User: The target is Protein yippee-like, from Mesangiospermae.

Target sequence: MGRLYIETVQNSGGEGGEGRVRKIFKCKWCKVEFASYYDILSKDFQGRFGRAYLFRNVVNISLGPSEERLLVSGWHTVCDIYCTSCQQILGWKYEKAYEESQKYKEGMYILEKERMLKEGW

Starting minibinder: QIEELIEAILKALQAALTKDNSPAMKRKKKRYKKRLKRLVAKYLLSNIDEELKIVMLKLIKAIMRGASRKELVKIYKEFRKVMKKKGYID

Modelled complex:
Amino acid sequence: MGRLYIETVQNSGGEGGEGRVRKIFKCKWCKVEFASYYDILSKDFQGRFGRAYLFRNVVNISLGPSEERLLVSGWHTVCDIYCTSCQQILGWKYEKAYEESQKYKEGMYILEKERMLKEGW
Amino acid sequence: QIEELIEAILKALQAALTKDNSPAMKRKKKRYKKRLKRLVAKYLLSNIDEELKIVMLKLIKAIMRGASRKELVKIYKEFRKVMKKKGYID
Repeated sequence: MGRLYIETVQNSGGEGGEGRVRKIFKCKWCKVEFASYYDILSKDFQGRFGRAYLFRNVVNISLGPSEERLLVSGWHTVCDIYCTSCQQILGWKYEKAYEESQKYKEGMYILEKERMLKEGW
Repeated sequence: QIEELIEAILKALQAALTKDNSPAMKRKKKRYKKRLKRLVAKYLLSNIDEELKIVMLKLIKAIMRGASRKELVKIYKEFRKVMKKKGYID
């Protein structure tokens, strides 16, 4: 009784799921599942050390402290995100965007491609 | 990778824009400048878009010489405009 509960990623794109192949991003190190391919909002984001995907929904992560951060796209409030199982840093969650054009990111997650493995393709 | 250099620029810039003059902040600013110098040397000849390289170097040079907040913000806005033009941000 003290172990963290580990979730499985749901195939978010299909009612019933029959028309879609399950495509999942997993932790590179410990293989817990993070996100569905079908929850990608953008593939062209910049992470801390490489390219990243913007996701609407992720699981099996924990949030670091909220902080203001100057990004290329302006000031934001973000929390770094970590794999809940192995504690590797993965990216960040956008909490607040101070510019109107950037507010679509609020509540969304950036995960770095190099920190994930693909399953299903 | 250009993303690592971009992050280093932004961290150094954020530190330079703070009004905190504590010894701890002064050490942080020095550490960020040192890392930025190392990364510039590592990525100087990278295949970076020339217009982007020019504005990145302009911003880096301003940070290193301790430019005013007003000048730093002006150059940051130029950098952001070029990044948007080149498709790095929306």

Model: All structures and binding changes discussed here are computed predictions, not experimental observations.

User: Characterise the effect of Y to F at position 88 with D to Q at position 90.

Model: Predicted binding improves, and this variant becomes the baseline. In the binder's terminal loop, Y88 only grazes target D44, whereas F88 rests on Q46. D90 hydrogen-bonds to target Y104; Q90 lies against D44 and F45, bonds to the D44 backbone, and uses its own backbone to bond with Q102 and Y104. Removing a negative charge near D44 may help, but neither mutation is tested alone.

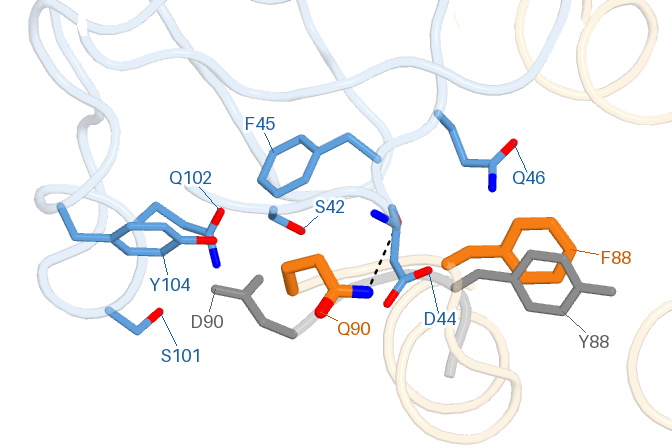
Y to F at 88 and D to Q at 90 near target D44, Q46 and Y104, with old side chains gray, new ones orange and target residues blue. Only one of the repeated predictions is pictured each time, with dashes for its possible hydrogen bonds; some don't hold up in repeat predictions, and the text doesn't count them.

User: What happens if we go with L to H at both positions 10 and 13?

Model: Predicted binding gets much weaker, with no reliable pose. In binder helix 1, L10 covers target L71 and V72, and L13 covers L70. Polar histidine rings probably suit this greasy stretch poorly.

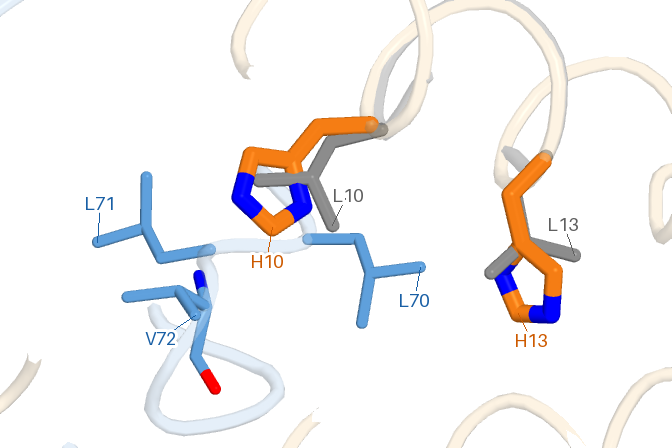
L to H at 10 and 13, overlaid on the baseline pose by target L70, L71 and V72.

User: Do E to I at position 3, Q to M at 14 and F to L at 88 improve binding, or are they a liability?

Model: They are a large predicted liability, and the binder's placement becomes uncertain. In helix 1, E3 lies against target Q46, F49 and G50, while Q14 touches L70 and W75 and hydrogen-bonds to the E68 and L70 backbone. Methionine cannot replace those bonds, though the other mutations, including loss of the ring against target Q46, may also contribute.

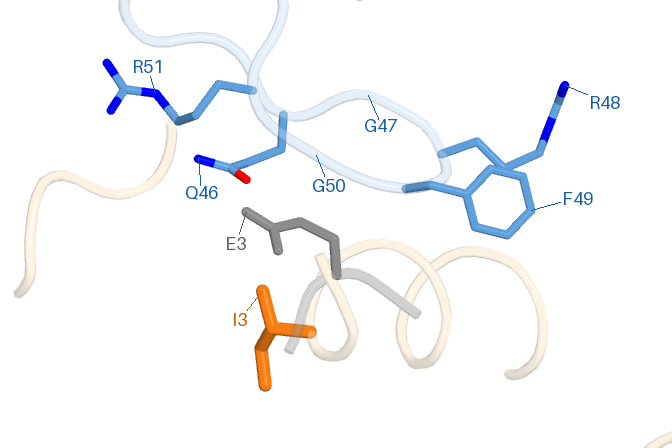
E to I at 3, overlaid on the baseline pose by target Q46, F49 and G50.

User: How do E to S at position 7, Y to L at 76 and F to M at 79 alter recognition of the target?

Model: Predicted recognition worsens greatly. S7 gives up helix 1's salt bridge to target R48. In helix 4, L76 still touches target L70 but lacks the hydroxyl that bonds Y76 to the L71 and G74 backbone, and M79 loses a faint contact with V72. The missing polar links are plausible causes.

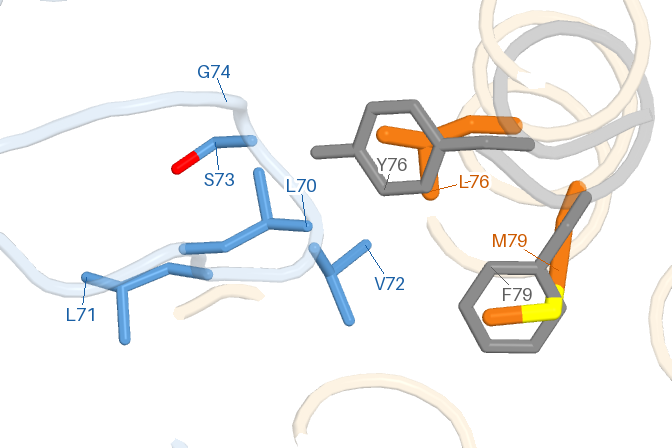
Y to L at 76 and F to M at 79 beside target L70, L71, V72 and G74.

User: Is complex formation favoured or disfavoured by I to N at position 89?

Model: It is strongly favoured in the prediction, making this the new baseline. Binder I89 sits on target V72 and S73, whereas N89 lies against F45 and pairs backbone to backbone with Q46. Binder Q90 moves from target F45 to L71 and V72, bonding to the V72 backbone. The benefit seems to come from reseating the loop, perhaps easier without isoleucine's branching close to the backbone.

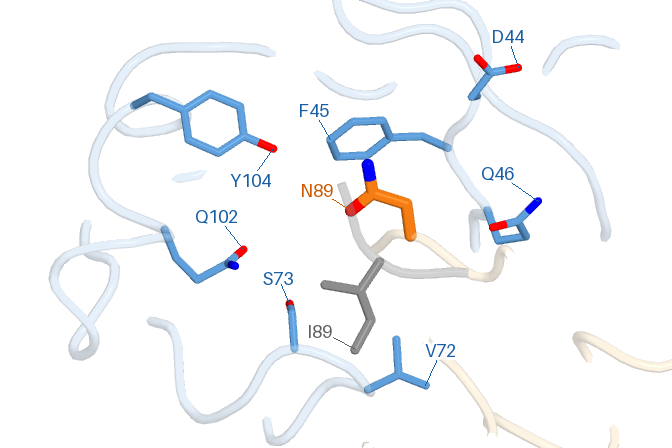
I to N at 89 among target F45, Q46, V72 and S73.

User: How does the variant with L to K at position 13 and F to R at 79 fare against the baseline?

Model: It is predicted to fare far worse, and no dependable pose emerges. Binder L13 and F79 now cover target L70 and V72 respectively. Positive charges on these nonpolar side chains would probably shed water with little in return.

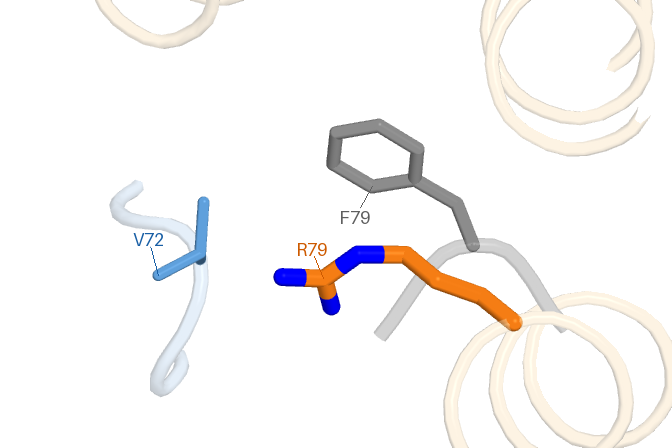
F to R at 79, overlaid on the baseline pose by target V72.

User: What is the effect of L to I at position 17?

Model: Predicted binding is essentially unaltered, so the baseline stays. This helix 1 residue trades a glancing contact with target L70 for contact with W75, apparently an even exchange between similar hydrophobic side chains.

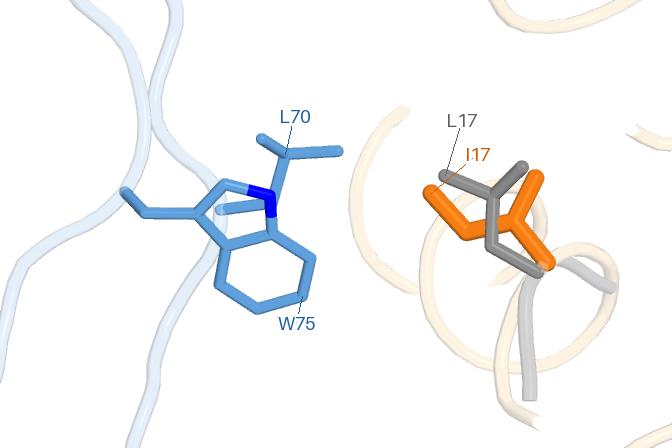
L to I at 17 beside target L70 and W75.

User: What happens with Q to F at position 14 and Y to I at 76?

Model: Predicted binding gets much weaker. Binder F14 lies against target E68, L70 and W75, but I76 has no lasting target contact. Neither side chain can hydrogen-bond to the target's E68 to G74 backbone, and added nonpolar contact does not appear to compensate.

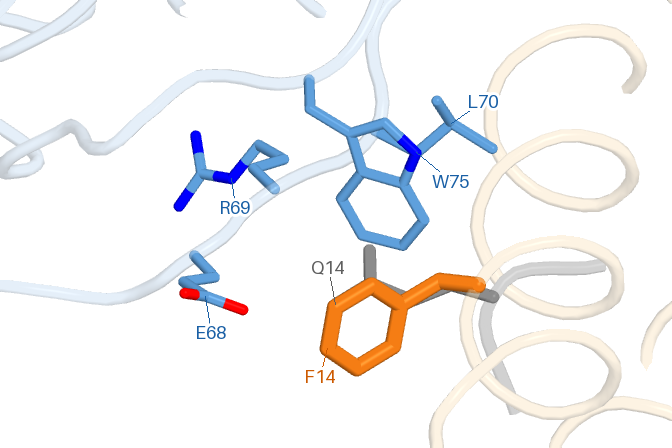
Q to F at 14 beside target E68, L70 and W75.

User: Are Q to L at position 14 and Q to A at 90 a help or a liability?

Model: They are a predicted liability. Binder L14 touches only target W75, losing both backbone bonds. A90 keeps its main-chain bonds to target Y94 and K105, but loses glutamine's contacts with L71, V72 and W92 and its bonds to the Q46 and V72 backbone. Either missing amide could matter.

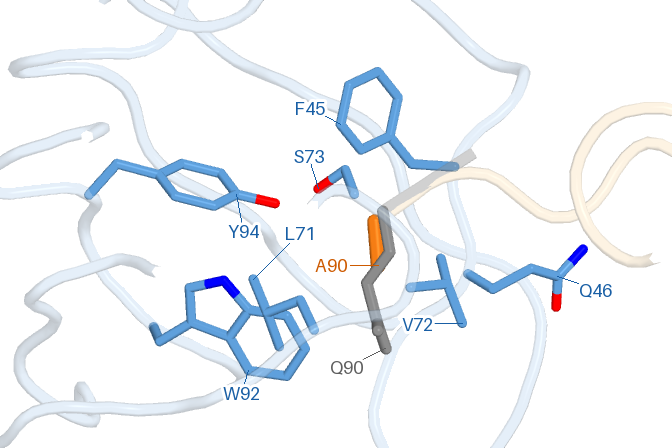
Q to A at 90 among target Q46, L71, V72, W92 and Y94.

User: How does L to A at position 10 alter recognition?

Model: Recognition worsens in the model. Binder L10 spans target L70, L71 and V72, while alanine only brushes L70. As a lone mutation, this suggests that position 10 needs enough hydrophobic bulk to cover the patch.

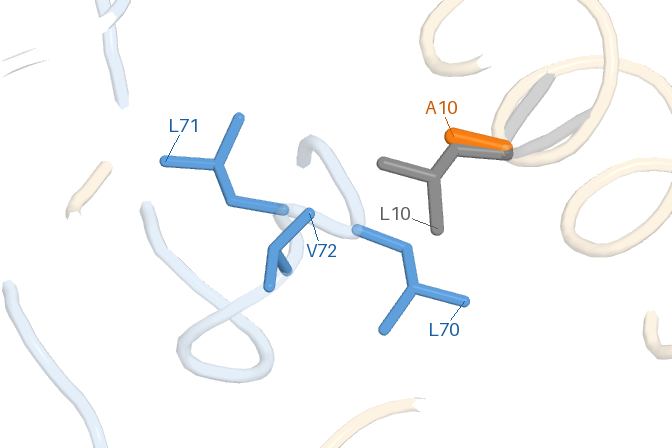
L to A at 10 facing target L70, L71 and V72.

User: Do E to D at position 3 and M to E at 83 favour or disfavour the complex?

Model: They strongly disfavour it in the prediction. Binder D3 still touches target Q46, F49 and G50, and E83 in helix 4 still touches V72, so the contacts explain little. Placing a carboxylate against valine, where methionine was, may be costly.

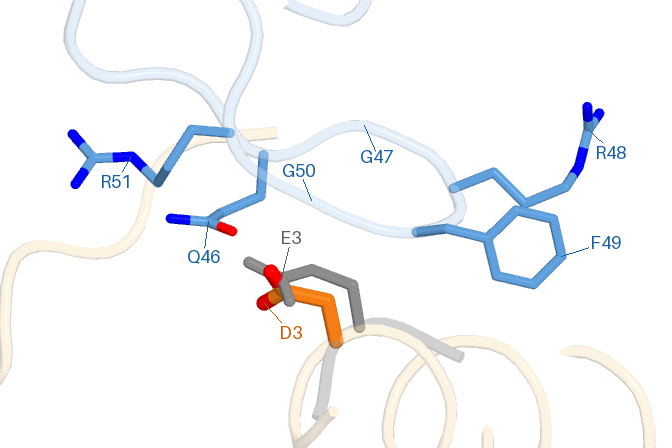
E to D at 3 beside target Q46, F49 and G50.

User: How does the variant with L to Y at position 10 and Q to V at 14 compare with the baseline?

Model: It is predicted to fare far worse, with no trustworthy docked arrangement. Tyrosine may crowd the target's L70 to V72 patch that leucine fits, and valine cannot make binder Q14's bonds to the target backbone.

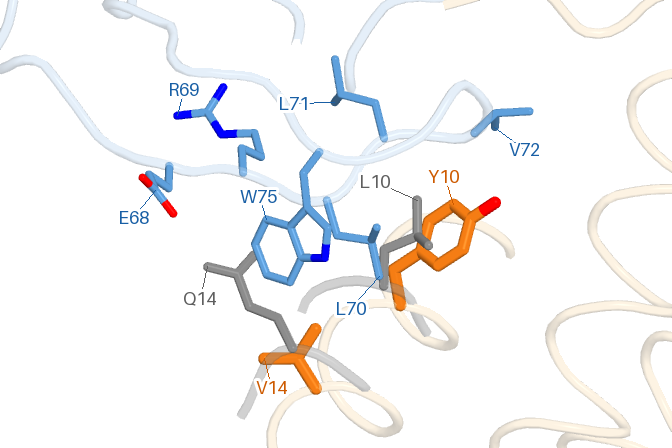
L to Y at 10 and Q to V at 14, overlaid on the baseline pose by target E68, L70, V72 and W75.

User: Characterise the effect of I to L at position 6.

Model: Predicted binding is about the same, and the mutation is not kept. Either side chain only skims target V72 from helix 1. Binder L10 loses its contact with target L70, apparently at little cost.

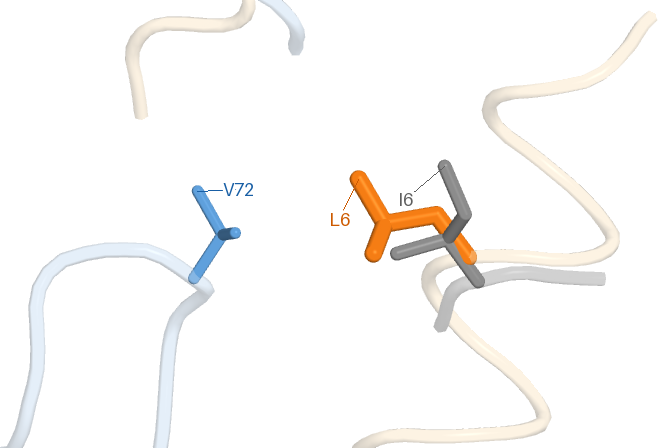
I to L at 6 near target V72.

User: What if we go with Q to H at position 1, Y to W at 76 and F to L at 79?

Model: Predicted binding gets weaker. The binder's first residue hardly reaches target F49 either way. W76 touches target L70 and G74 without tyrosine's backbone bonds, and L79 slips off V72. A larger ring seems no substitute for the hydroxyl, though position 79 may share the cost.

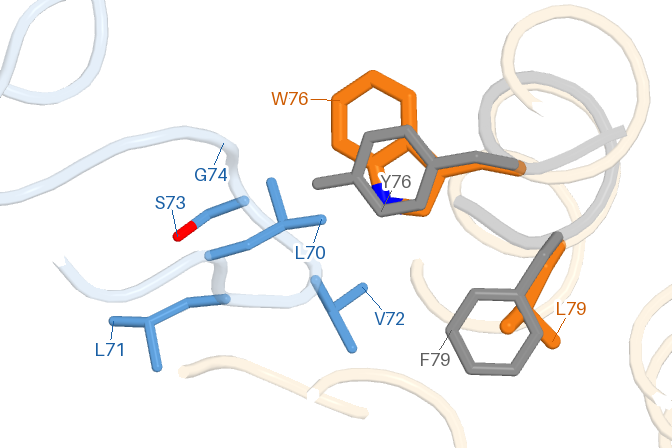
Y to W at 76 and F to L at 79 beside target L70, V72 and G74.

User: Do E to S at position 3 and Y to H at 76 help binding or hinder it?

Model: They are predicted to hinder it. Binder S3 gains a hydrogen bond to target Q46 but leaves G50. H76 bonds to the target's L71 and V72 backbone but no longer covers L70, and binder R80 loses its bond to the V72 backbone. Tyrosine may suit this site because it both bonds and covers.

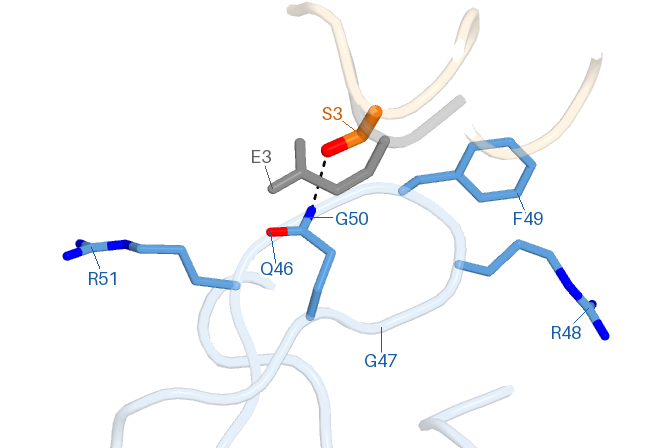
E to S at 3 beside target Q46, F49 and G50.

User: How is recognition altered by E to D at position 3, L to M at 10 and R to L at 80?

Model: Predicted recognition worsens sharply. Binder D3 bonds to target Q46 but leaves G50, and M10 preserves leucine's contacts. In helix 4, L80 still touches target V72 but loses arginine's salt bridge to E99 and its bonds to the V72 and S73 backbone. Binder E7's bridge to target R48 also goes. These polar losses are the likeliest explanation.

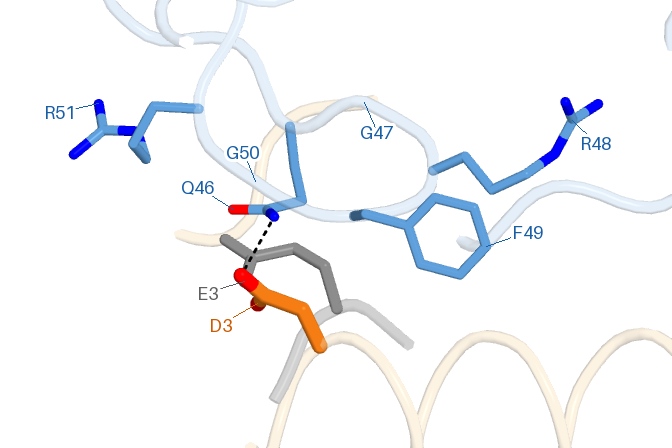
E to D at 3 near target Q46, R48 and F49.

User: Is the complex favoured or disfavoured by E to N at position 3, I to V at 6 and E to D at 7?

Model: It is favoured in the model, and all three enter the baseline. Binder N3 stays against target F49 and G50 and adds hydrogen bonds to Q46 and the G47 and G50 backbone. V6 remains peripheral, and D7 keeps the bridge to target R48, although binder K11 now sits near that like charge. Binder F88 gains contact with target V72, and N89 bonds to the D44 backbone. Asparagine can donate bonds that glutamate cannot, which may explain the gain, but it is not tested alone.

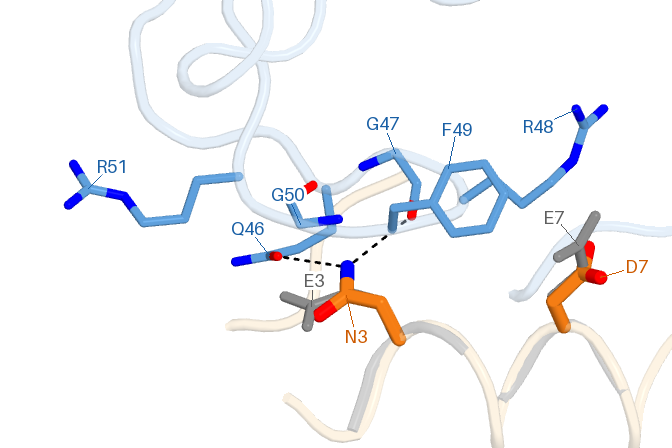
E to N at 3 and E to D at 7 beside target Q46, G47, R48 and G50.

User: How does the variant with F to Y at position 88 and Q to F at 90 fare?

Model: It is predicted to fare worse. Binder Y88 keeps target Q46 but leaves V72. F90 lies on target Q46 and V72, giving up L71, W92 and the bonds to Y94 and the V72 backbone, though its main chain gains a bond to S73. A rigid ring may fit this spot less well than a flexible amide.

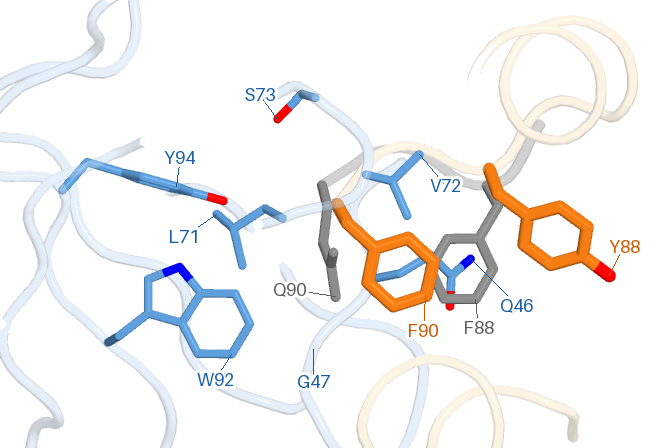
F to Y at 88 and Q to F at 90 among target Q46, L71, V72 and W92.

User: What is the effect of N to L at position 89?

Model: Predicted binding is roughly unaltered, so N89 stays. Leucine touches target D44 instead of bonding to its backbone, and retains the F45 contact and backbone pairing with Q46. Loop placement therefore seems more important here than the amide itself.

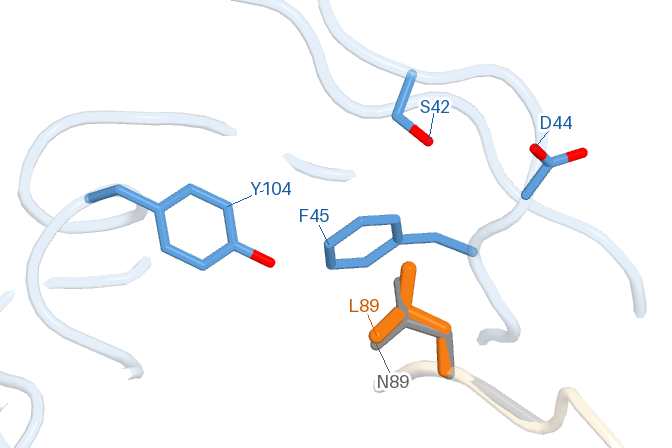
N to L at 89 beside target D44 and F45.

User: Which design comes out best, and what does this target want from a binder?

Model: The best design carries N3, V6, D7, F88, N89 and Q90. It has a confidently modelled interface and is predicted to bind far better than the start.

Final sequence: QINELVDAILKALQAALTKDNSPAMKRKKKRYKKRLKRLVAKYLLSNIDEELKIVMLKLIKAIMRGASRKELVKIYKEFRKVMKKKGFNQ

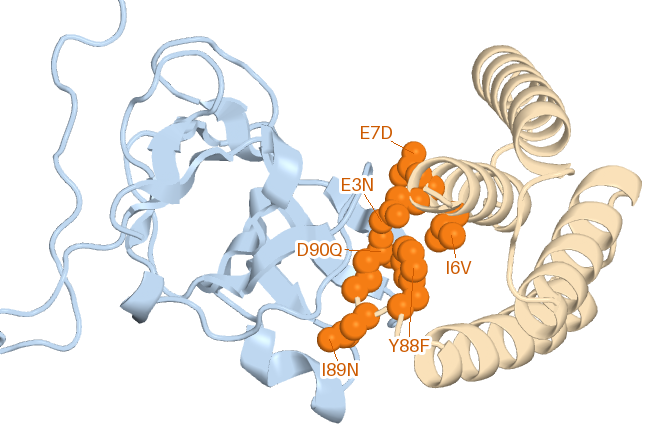
The final complex, with the target pale blue, the binder pale orange and side chains that differ from the start as orange spheres.

The predictions favour nonpolar cover for the target's L70 to V72 stretch, from binder L10, L13, F79 and M83. Around it they favour side chains that hydrogen-bond to the target backbone: Q14, Y76 and R80, the last also pairing with target E99. At the target's Q46 to G50 loop, they favour binder N3 together with an acid at position 7 facing R48.

In the binder's terminal loop, the model prefers F88 and Q90 flanking an N or L at 89 whose backbone pairs with target Q46. Positions 6 and 17 tolerate the conservative swaps tried.

The predictions argue against shrinking binder L10, putting charged or polar groups on the hydrophobic patch, and trading the backbone-bonding side chains for nonpolar ones. Only the preferences at positions 10 and 89 and the tolerance at 6 and 17 rest on single mutations; the rest are inferred from combinations.